A binder for this site on a bacterial RNA polymerase sigma subunit had to deal with a chemically mixed surface. Leucine, isoleucine and phenylalanine side chains lay among arginines, lysines and acidic residues, and covering a greasy patch can be costly if it also cuts a nearby charge off from water. All structures and binding effects described here were computed, and none was measured.

The target sequence: MDHALIESFKAGSSEAIEKLVERYESRLFRFGLRMCGHQQDAEDIAQETFLSAFRHLDRFRQETPLKNWLFKIAARACFRRRRKKKGEPEREISIESLKENNGDYVIPDFSETPDESVIRNELKAVIDGAVRELPSKYRMVFNLRDIEGFSTEETAGIVGISEQLVKTRLHRARLFLRNKISAAYKEGDRKR

The starting minibinder: DLLEEFMDLFKEYIDDPDNDEIYKKLRKLMKRLLKEDPKEFLRFVLKNALGDDDDDDDEDSKSAIAHLIFKFIENYDDDDDE

Modelled complex:
């Protein structure tokens, strides 16, 4: 599907541009929002990604999927904006620290479970908040692997790190998020 | 068993992840689980999306389930086809 659209674009079809934007714009916007936490930054990342992609699409050899290439551009845009703002510290997540702090690495037994409407309305917000608390290098890997569904190999190529480092960062990200989400429902400090 | 039915259908989904019909069925199963047993749905999310990954051979499968669950949660307010 993308292969035919890319060839149509190279042949000068404006319809191909519209279809490529329609296919990826929402995903790139949401990716940017999860990474930067600000709607304007997310809009800018999506626009920057498409502008860069269309400027260079005639040189795109299709040796990797278009999706992977687009997300590589978007990831670089996210990192560039983080450096420009100077607002987000790089932190290491220690598995040992998380296990010691939690003490119990087991799925909680919920004695008071939120009903369907609470889960429908609040779980997305709780997850989004916990994801924003991740340091950016863990947040990037989590978003690509578990949110966008890229494989370990694809994520490694998008980010420019080893597959083993992808696995390590993802494991730490999941542990951090599980602790944050479990705590939100365990302490009864839920938003109504 | 809804969870058993979900996992069986998920195996088909892995082989054909661009199949919207399989995805729509999985989405309906998650909605039913949430409606019938919200406590079990939350356990399902924590275990299958954010659970312990002791087995490296299952890492891509775990991320595929996680992706599906987070896609469901992100698009929770979208209308169902049926």
């Amino acid at each position: 599907m993308d292969h035919a659209l890319i060839e149509s674009f190279k042949a000068g079809s404006s319809e191909a541009i519209e279809k490529l934007v329609e296919r990826y714009e929402s995903r790139l916007f949401r990716f940017g929002l999860r990474m930067c936490g600000h709607q304007q930054d997310a809009e800018d990342i999506a626009q920057e990604t498409f502008l860069s992609a269309f400027r260079h699409l005639d040189r795109f050899r299709q040796e990797t999927p278009l999706k992977n290439w687009l997300f590589k551009i978007a990831a670089r845009a996210c990192f560039r904006r983080r450096r420009k703002k100077k607002g987000e510290p790089e932190r290491e997540i220690s598995i040992e620290s998380l296990k010691e702090n939690n003490g119990d690495y087991v799925i909680p037994d919920f004695s008071e479970t939120p009903d369907e409407s609470v889960i429908r309305n609040e779980l997305k917000a709780v997850i989004d908040g916990a994801v924003r608390e991740l340091p950016s290098k863990y947040r990037m890997v989590f978003n690509l692997r578990d949110i966008e569904g890229f494989s370990t190999e694809e994520t490694a190529g998008i980010v420019g790190i080893s597959e083993q480092l992808v696995k390590t960062r993802l494991h730490r990200a999941r542990l951090f998020l599980r602790n944050k989400i479990s705590a939100a429902y365990k302490e009864g400090d839920r938003k109504r | 068993d809804l969870l058993e039915e979900f996992m069986d259908l998920f195996k088909e989904y892995i082989d054909d992840p661009d199949n919207d019909e399989i995805y729509k069925k999985l989405r309906k199963l998650m909605k039913r689980l949430l409606k019938e047993d919200p406590k079990e749905f939350l356990r399902f999310v924590l275990k299958n999306a954010l659970g312990d990954d002791d087995d490296d051979d299952d890492e891509d499968s775990k991320s595929a389930i996680a992706h599906l669950i987070f896609k469901f949660i992100e698009n929770y307010d979208d209308d169902d086809d049926e």

Each round mutated the parent, meaning the best binder so far. Mutations came in pairs, so any explanation that favors one of the two is an inference.

Round 1 combined p.Lys35Arg with p.Ala66Val, and predicted binding was essentially unchanged. Arg35 formed a salt bridge with the target's Glu116, which lysine had only grazed, while Val66 kept alanine's contact with target Asp146 and also reached Phe142. Lost hydrogen bonds from binder Lys39 and Ser63 may have offset these gains. The starting design remained the parent.

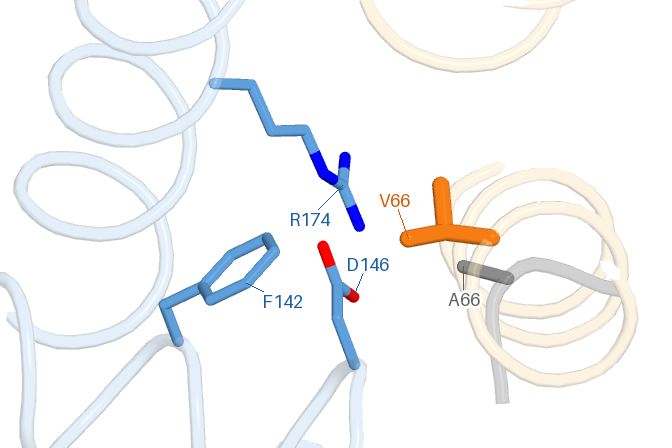
The p.Ala66Val site with target Phe142, Asp146 and Arg174; close-ups show the old side chain in gray, the new one in orange and target residues in blue. In every panel, a dashed line is a polar contact in that particular model; the text goes by what most predictions agree on, which may be fewer bonds.

Round 2 tried p.Leu34Ile and p.Leu46Ile, which gave weaker predicted binding. In the binder's second helix, residue 34 kept target Ile119 but lost Glu116. In the third helix, residue 46 traded the target's Ile107 and Ile181 for Tyr105 and Arg178. Isoleucine is about as greasy as leucine but branches closer to the backbone, so shape was the likely problem.

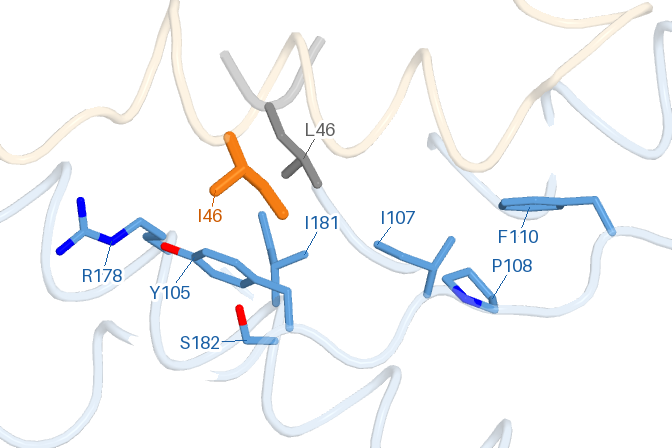
Position 46 in p.Leu46Ile, with target Tyr105, Ile107, Ile181 and Arg178 among its neighbors.

With p.Phe41Leu and p.Asp60Gly in round 3, predicted binding was weaker. Residue 41 only brushed target Leu123 in either form. Asp60, in the binder's fourth helix, had made a salt bridge to target Arg145 and a hydrogen bond to Thr152. Glycine supplied neither, and it also tends to destabilize helices.

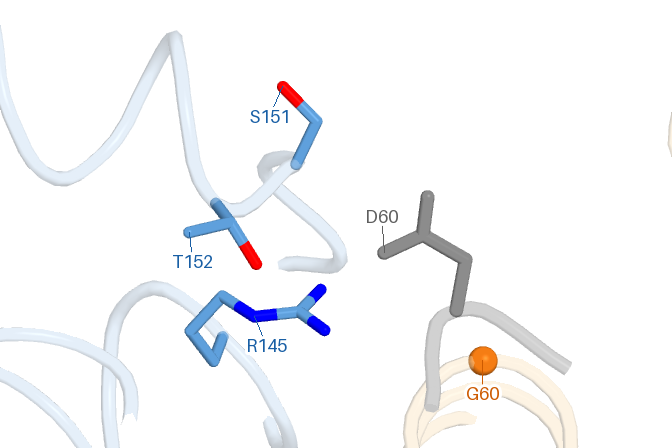
The p.Asp60Gly mutation beside target Arg145, Ser151 and Thr152.

Round 4 brought p.Lys62Phe and p.Glu74Lys, and binding was predicted to be weaker. Phe62 lay against target Arg174, as lysine had. Glu74 had formed salt bridges with the target's Arg30 and Arg34, whereas Lys74 made only faint contact with Arg34 and Lys124. A positive charge was probably unwelcome in this basic cluster.

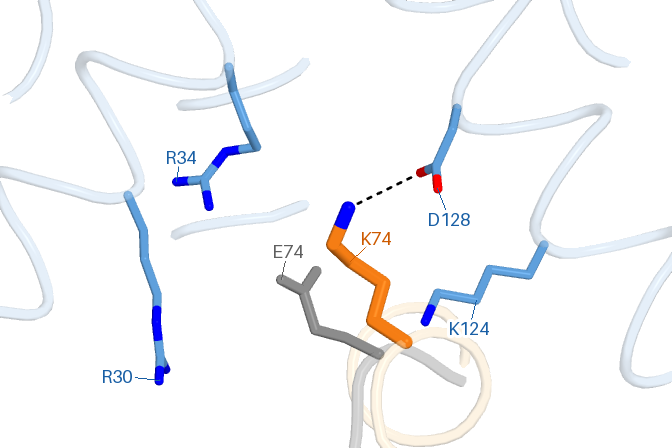
Target Arg30, Arg34, Lys124 and Asp128 around p.Glu74Lys.

In round 5, p.Leu50Ile and p.Gly51Ala left predicted binding weaker. Leu50, in the loop after the binder's third helix, had rested against target Arg174, Leu177 and Arg178, and isoleucine lost Arg174. Residue 51 stayed marginal to the interface. Poorer reach at 50 could explain the result, as could the loss of a flexible loop glycine.

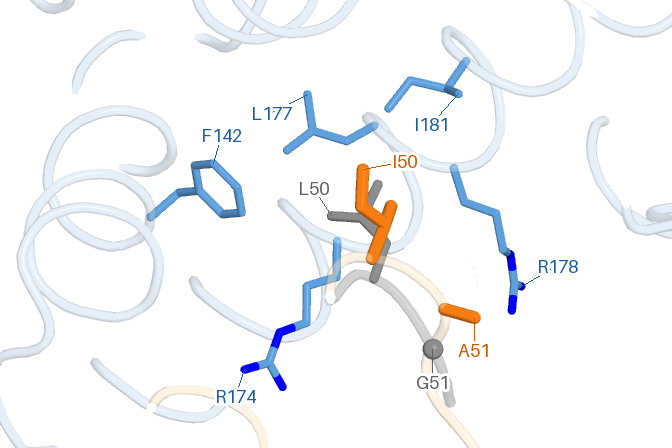
The p.Leu50Ile and p.Gly51Ala mutations near target Arg174, Leu177 and Arg178.

Round 6 paired p.Ala66Ser with p.Glu74Asp, and predicted binding was stronger. Ser66 stayed against target Asp146 and added a hydrogen bond to its backbone, something alanine's methyl group cannot do. Asp74 kept the salt bridges to target Arg30 and Arg34 and gained one to Lys124, suggesting that the shorter acid sat better within the cluster. Either mutation could have been responsible, and both passed into the new parent.

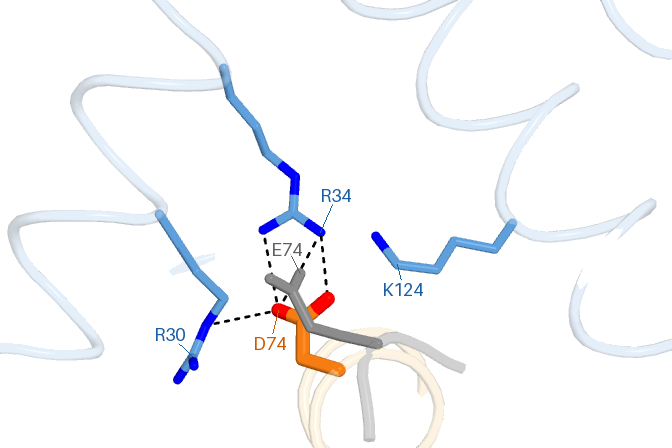
The p.Glu74Asp mutation with target Arg30, Arg34 and Lys124.

Round 7 introduced p.Lys39Phe and p.Asp60Asn, with no real change in predicted binding. Phe39 retained contact with Phe110 in the target's loop but gave up the salt bridge Lys39 made to Asp109 in this parent. Asn60 replaced the salt bridge to target Arg145 with a hydrogen bond, so a neutral polar group seemed adequate there. The parent was kept.

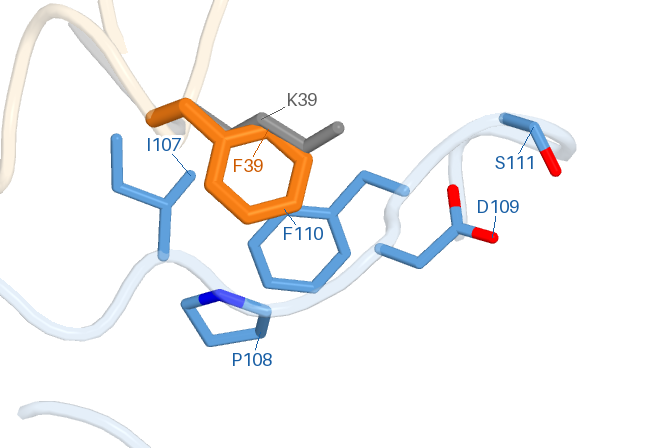
Position 39 in p.Lys39Phe, alongside the target loop from Ile107 to Ser111.

For round 8 the mutations were p.Leu34Ile and p.Asn75His, and predicted binding came out weaker. Residue 34 now lay against target Arg120 whether it was leucine or isoleucine, and residue 75 only skimmed Arg30 in both forms. Binder Lys35 lost contact with target Glu116, but otherwise the contacts explained little.

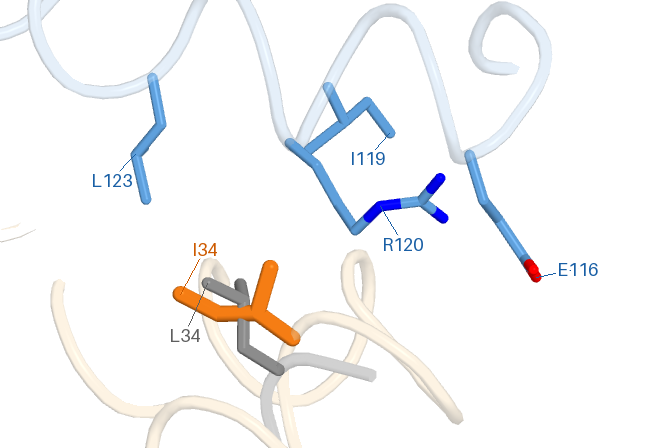
The p.Leu34Ile site with target Glu116, Ile119, Arg120 and Leu123.

Round 9, p.Leu42Val with p.Phe70Leu, produced weaker predicted binding. Val42 kept the target's Phe110 and Tyr185 and exchanged Pro108 for Ile107. Phe70, in the binder's fourth helix, had nestled among target Ile127, Phe142 and Ile147, and leucine touched Asp146 instead of Ile147. Both replacements were smaller and plausibly filled their hydrophobic sites less completely.

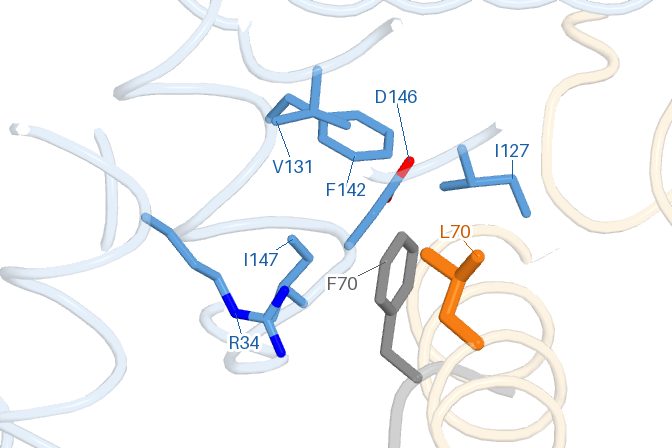
The p.Phe70Leu mutation among target residues including Ile127, Phe142, Asp146 and Ile147.

When round 10 made p.Asp52Phe and p.His67Arg, predicted binding was weaker. Loop residue Asp52 had touched target Leu175, but the phenyl ring merely grazed Arg178, gaining little for its bulk. Arg67 preserved histidine's hydrogen bonds to the backbone of target Asp146 and Ile147, while leaning on Ile147 instead of Gly149. Both mutations made the binder less negative, possibly a drawback near so many arginines.

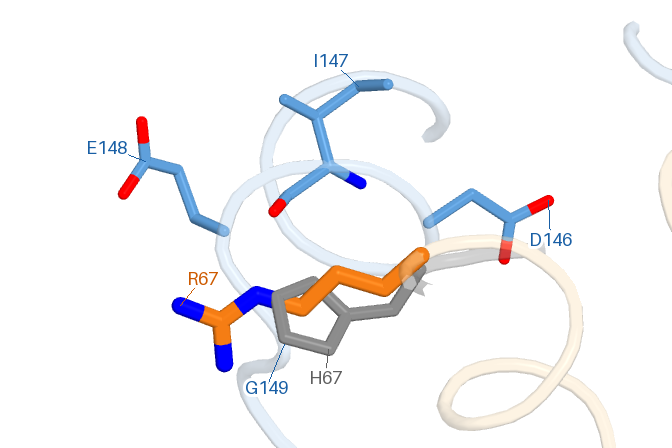
Position 67 in p.His67Arg, next to target Asp146, Ile147, Glu148 and Gly149.

Round 11 tested p.Lys62Trp and p.Ser63Arg, and the pair was predicted to bind more weakly. Trp62 kept contact with target Arg174 without lysine's like charge. Ser63, however, had hydrogen-bonded to the target's Arg145, Asp146 and Arg174. Arginine gave these up, extended toward target Gly149, Phe150 and Ser151, and put a positive charge near Arg145. Binder Glu59 and Asp60 also lost their salt bridges, suggesting disruption of the whole polar network.

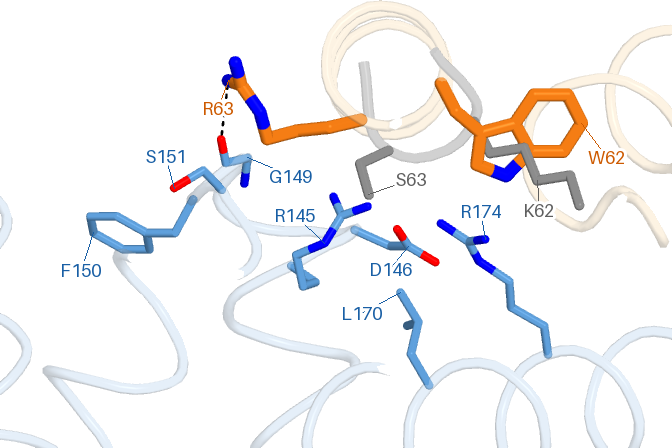
The p.Ser63Arg and p.Lys62Trp mutations with target residues including Arg145, Asp146, Gly149 and Arg174.

After p.Leu50Asp and p.Ser63Glu in round 12, predicted binding was far weaker. Both acids found partners: Asp50 formed a salt bridge with target Arg178, and Glu63 with Arg145 and Arg174. Yet residue 50 lost the target's Phe142, Arg174 and Leu177, and binder Glu59 and Asp60 again lost their salt bridges. The new ion pairs apparently displaced existing ones and did not repay the loss of hydrophobic contact.

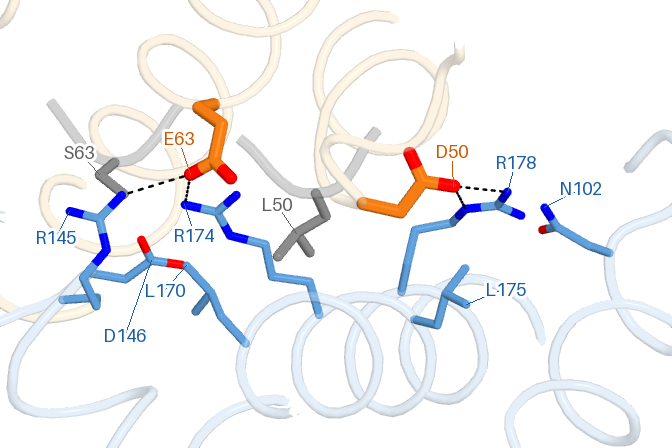
Target Arg145, Arg174, Leu175 and Arg178 near p.Leu50Asp and p.Ser63Glu.

Round 13 applied p.Lys35Ser and p.Asp74Pro, with weaker predicted binding as the result. Ser35 lost lysine's contact with target Glu116 and hardly reached Arg120. Pro74 forfeited the salt bridges to the target's Arg30, Arg34 and Lys124. Proline also lacks a backbone NH, so it may have disturbed the end of the binder's fourth helix.

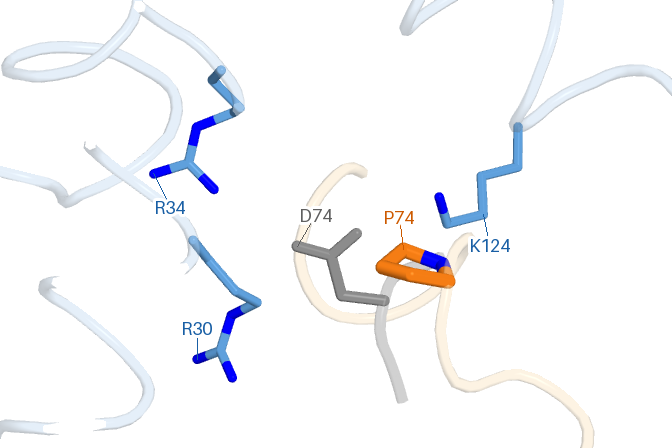
The p.Asp74Pro site facing target Arg30, Arg34 and Lys124.

In round 14, p.Asp52Val and p.Asp74Thr gave weaker predicted binding. Val52 broadened its contact from target Leu175 to include His171 and Arg174. Thr74 was only loosely associated with target Arg34 and Lys124. Since threonine suits hydrogen bonding yet lost the salt bridges, as lysine and proline had, negative charge seemed to be what position 74 needed.

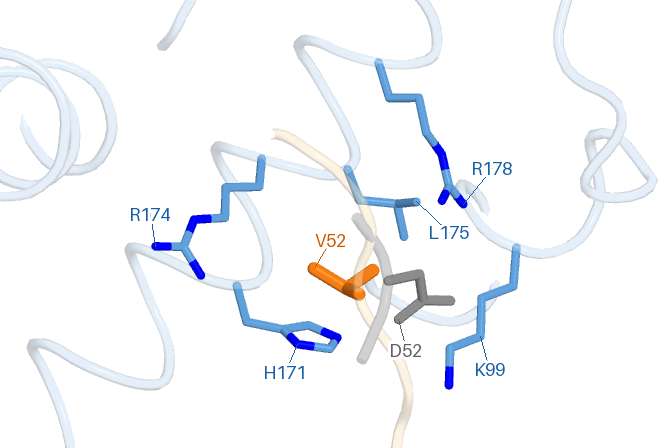
Position 52 in p.Asp52Val, with target residues including His171, Arg174 and Leu175.

Round 15 combined p.Leu50Ala and p.Ser66His, and predicted binding was weaker. Ala50 touched target Arg178 and Ile181 but lost Phe142, Arg174 and Leu177. His66 still hydrogen-bonded to target Asp146, though no longer to its backbone, and also met Arg174. Shrinking the leucine was a likely cause, although histidine's bulk could have contributed.

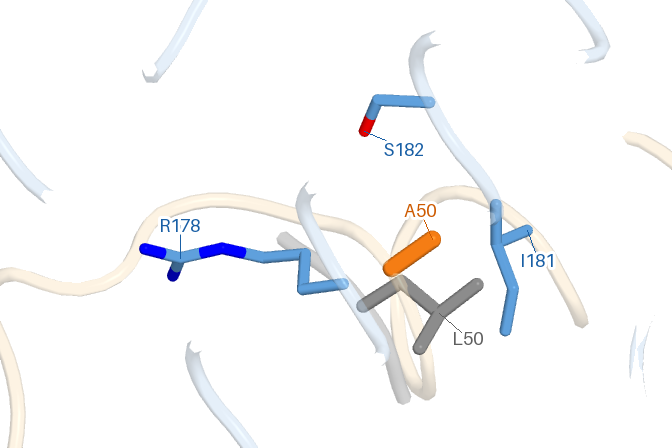
The p.Leu50Ala site with target Arg178, Ile181 and Ser182, the old binder being overlaid on the new pose.

Round 16 made p.Asp56Glu and p.Ile73Leu, and binding was predicted to be stronger. Asp56, in the binder's fourth helix, had no stable target contact, whereas the longer glutamate reached a salt bridge with target Lys167. Leu73 lay against target Lys124 just as isoleucine had. Binder Asp52 gained a salt bridge to target Arg178, while Lys39 lost its own to Asp109. The added reach was a plausible cause, and both new residues also generally favor helices more than the old ones. This design became the parent.

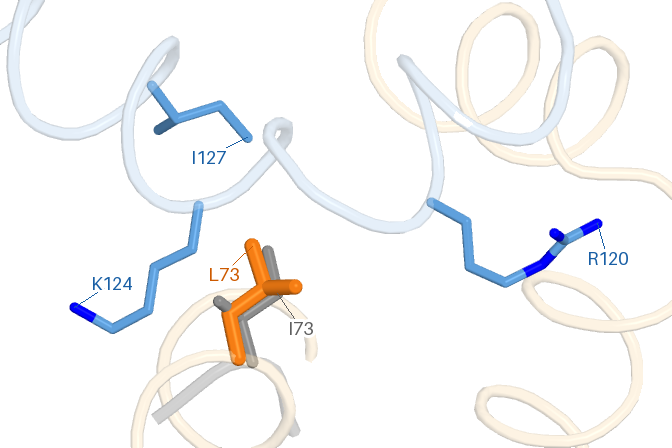
The p.Ile73Leu mutation beside target Arg120, Lys124 and Ile127.

With p.Leu34Phe and p.Leu46Ala in round 17, predicted binding was weaker. Phe34 kept target Arg120 and added Ile119 and Leu123. Ala46, though, could scarcely reach the target's Arg178 and Ile181, which leucine had covered, and binder Leu42 lost target Tyr185. The gap left at 46 may have outweighed anything the ring offered.

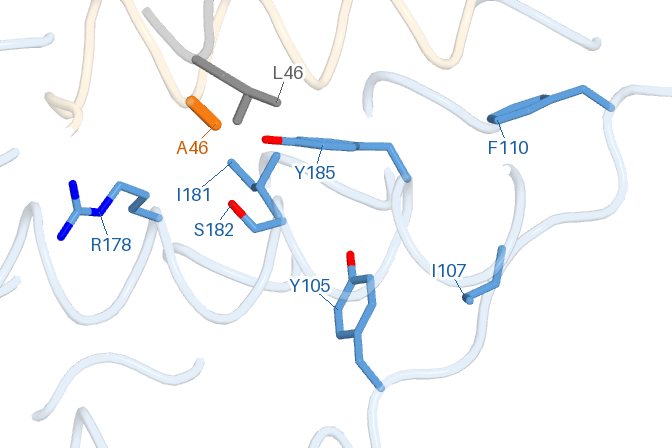
Position 46 in p.Leu46Ala, with target residues including Arg178, Ile181, Ser182 and Tyr185.

Round 18 paired p.Leu34Ile with p.Ser66Gly, and predicted binding was weaker. Ile34 shifted from target Arg120 to Ile119 and Leu123. Gly66 lost serine's hydrogen bond to the backbone of target Asp146 and nearly all contact with that residue. That loss, along with a flexible glycine inside a helix, was a reasonable explanation, but Ile34 had also appeared only in designs that fared worse.

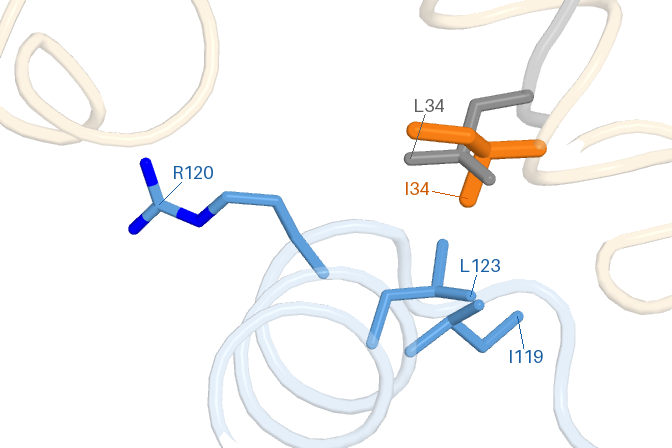
Target Ile119, Arg120 and Leu123 around p.Leu34Ile.

The best design overall was the one from round 16, carrying p.Asp56Glu, p.Ala66Ser, p.Ile73Leu and p.Glu74Asp. Its predicted binding was far stronger than that of the starting design, and its interface was modelled with confidence.

The final sequence: DLLEEFMDLFKEYIDDPDNDEIYKKLRKLMKRLLKEDPKEFLRFVLKNALGDDDDEDDEDSKSAISHLIFKFLDNYDDDDDE

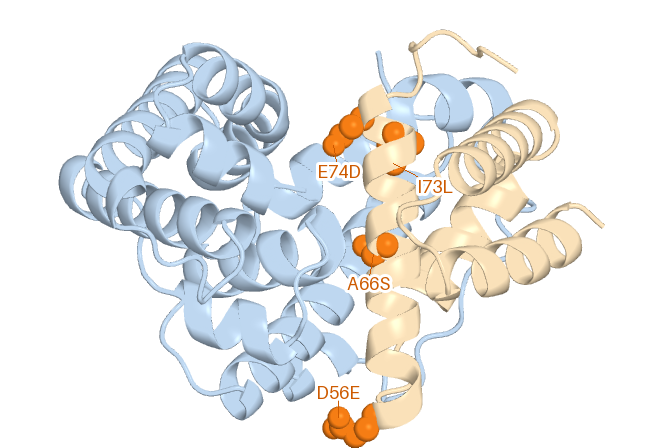
The whole final complex, with the target in pale blue, the binder in pale orange and the side chains that differ from the start as orange spheres.

Taken together, the predictions favored full-sized hydrophobic side chains at the center of the interface. These were binder Leu46 against target Arg178 and Ile181, Leu50 against Phe142, Arg174, Leu177 and Arg178, and Phe70 against Ile127, Phe142 and Ile147, supported by binder Leu34 and Leu42. Every design that changed one of these fared worse, although none of the mutations was tested alone.

Around the target's Arg145 and Asp146, the predictions favored small hydroxyl side chains at binder positions 63 and 66, with His67 hydrogen-bonding to the target backbone and an acid or amide at 60. Toward the edges they favored acids of suitable length: binder Asp74 for target Arg30, Arg34 and Lys124, and Glu56 for Lys167, alongside Glu59 for Arg174 and Asp52 for Arg178.

The changes to avoid, by these predictions, were removing the negative charge at 74, putting glycine at 60 or 66, placing a long charged side chain at 63, and shrinking the interface leucines or swapping them for isoleucine. The least favored design traded hydrophobic contact and an established polar network for new salt bridges.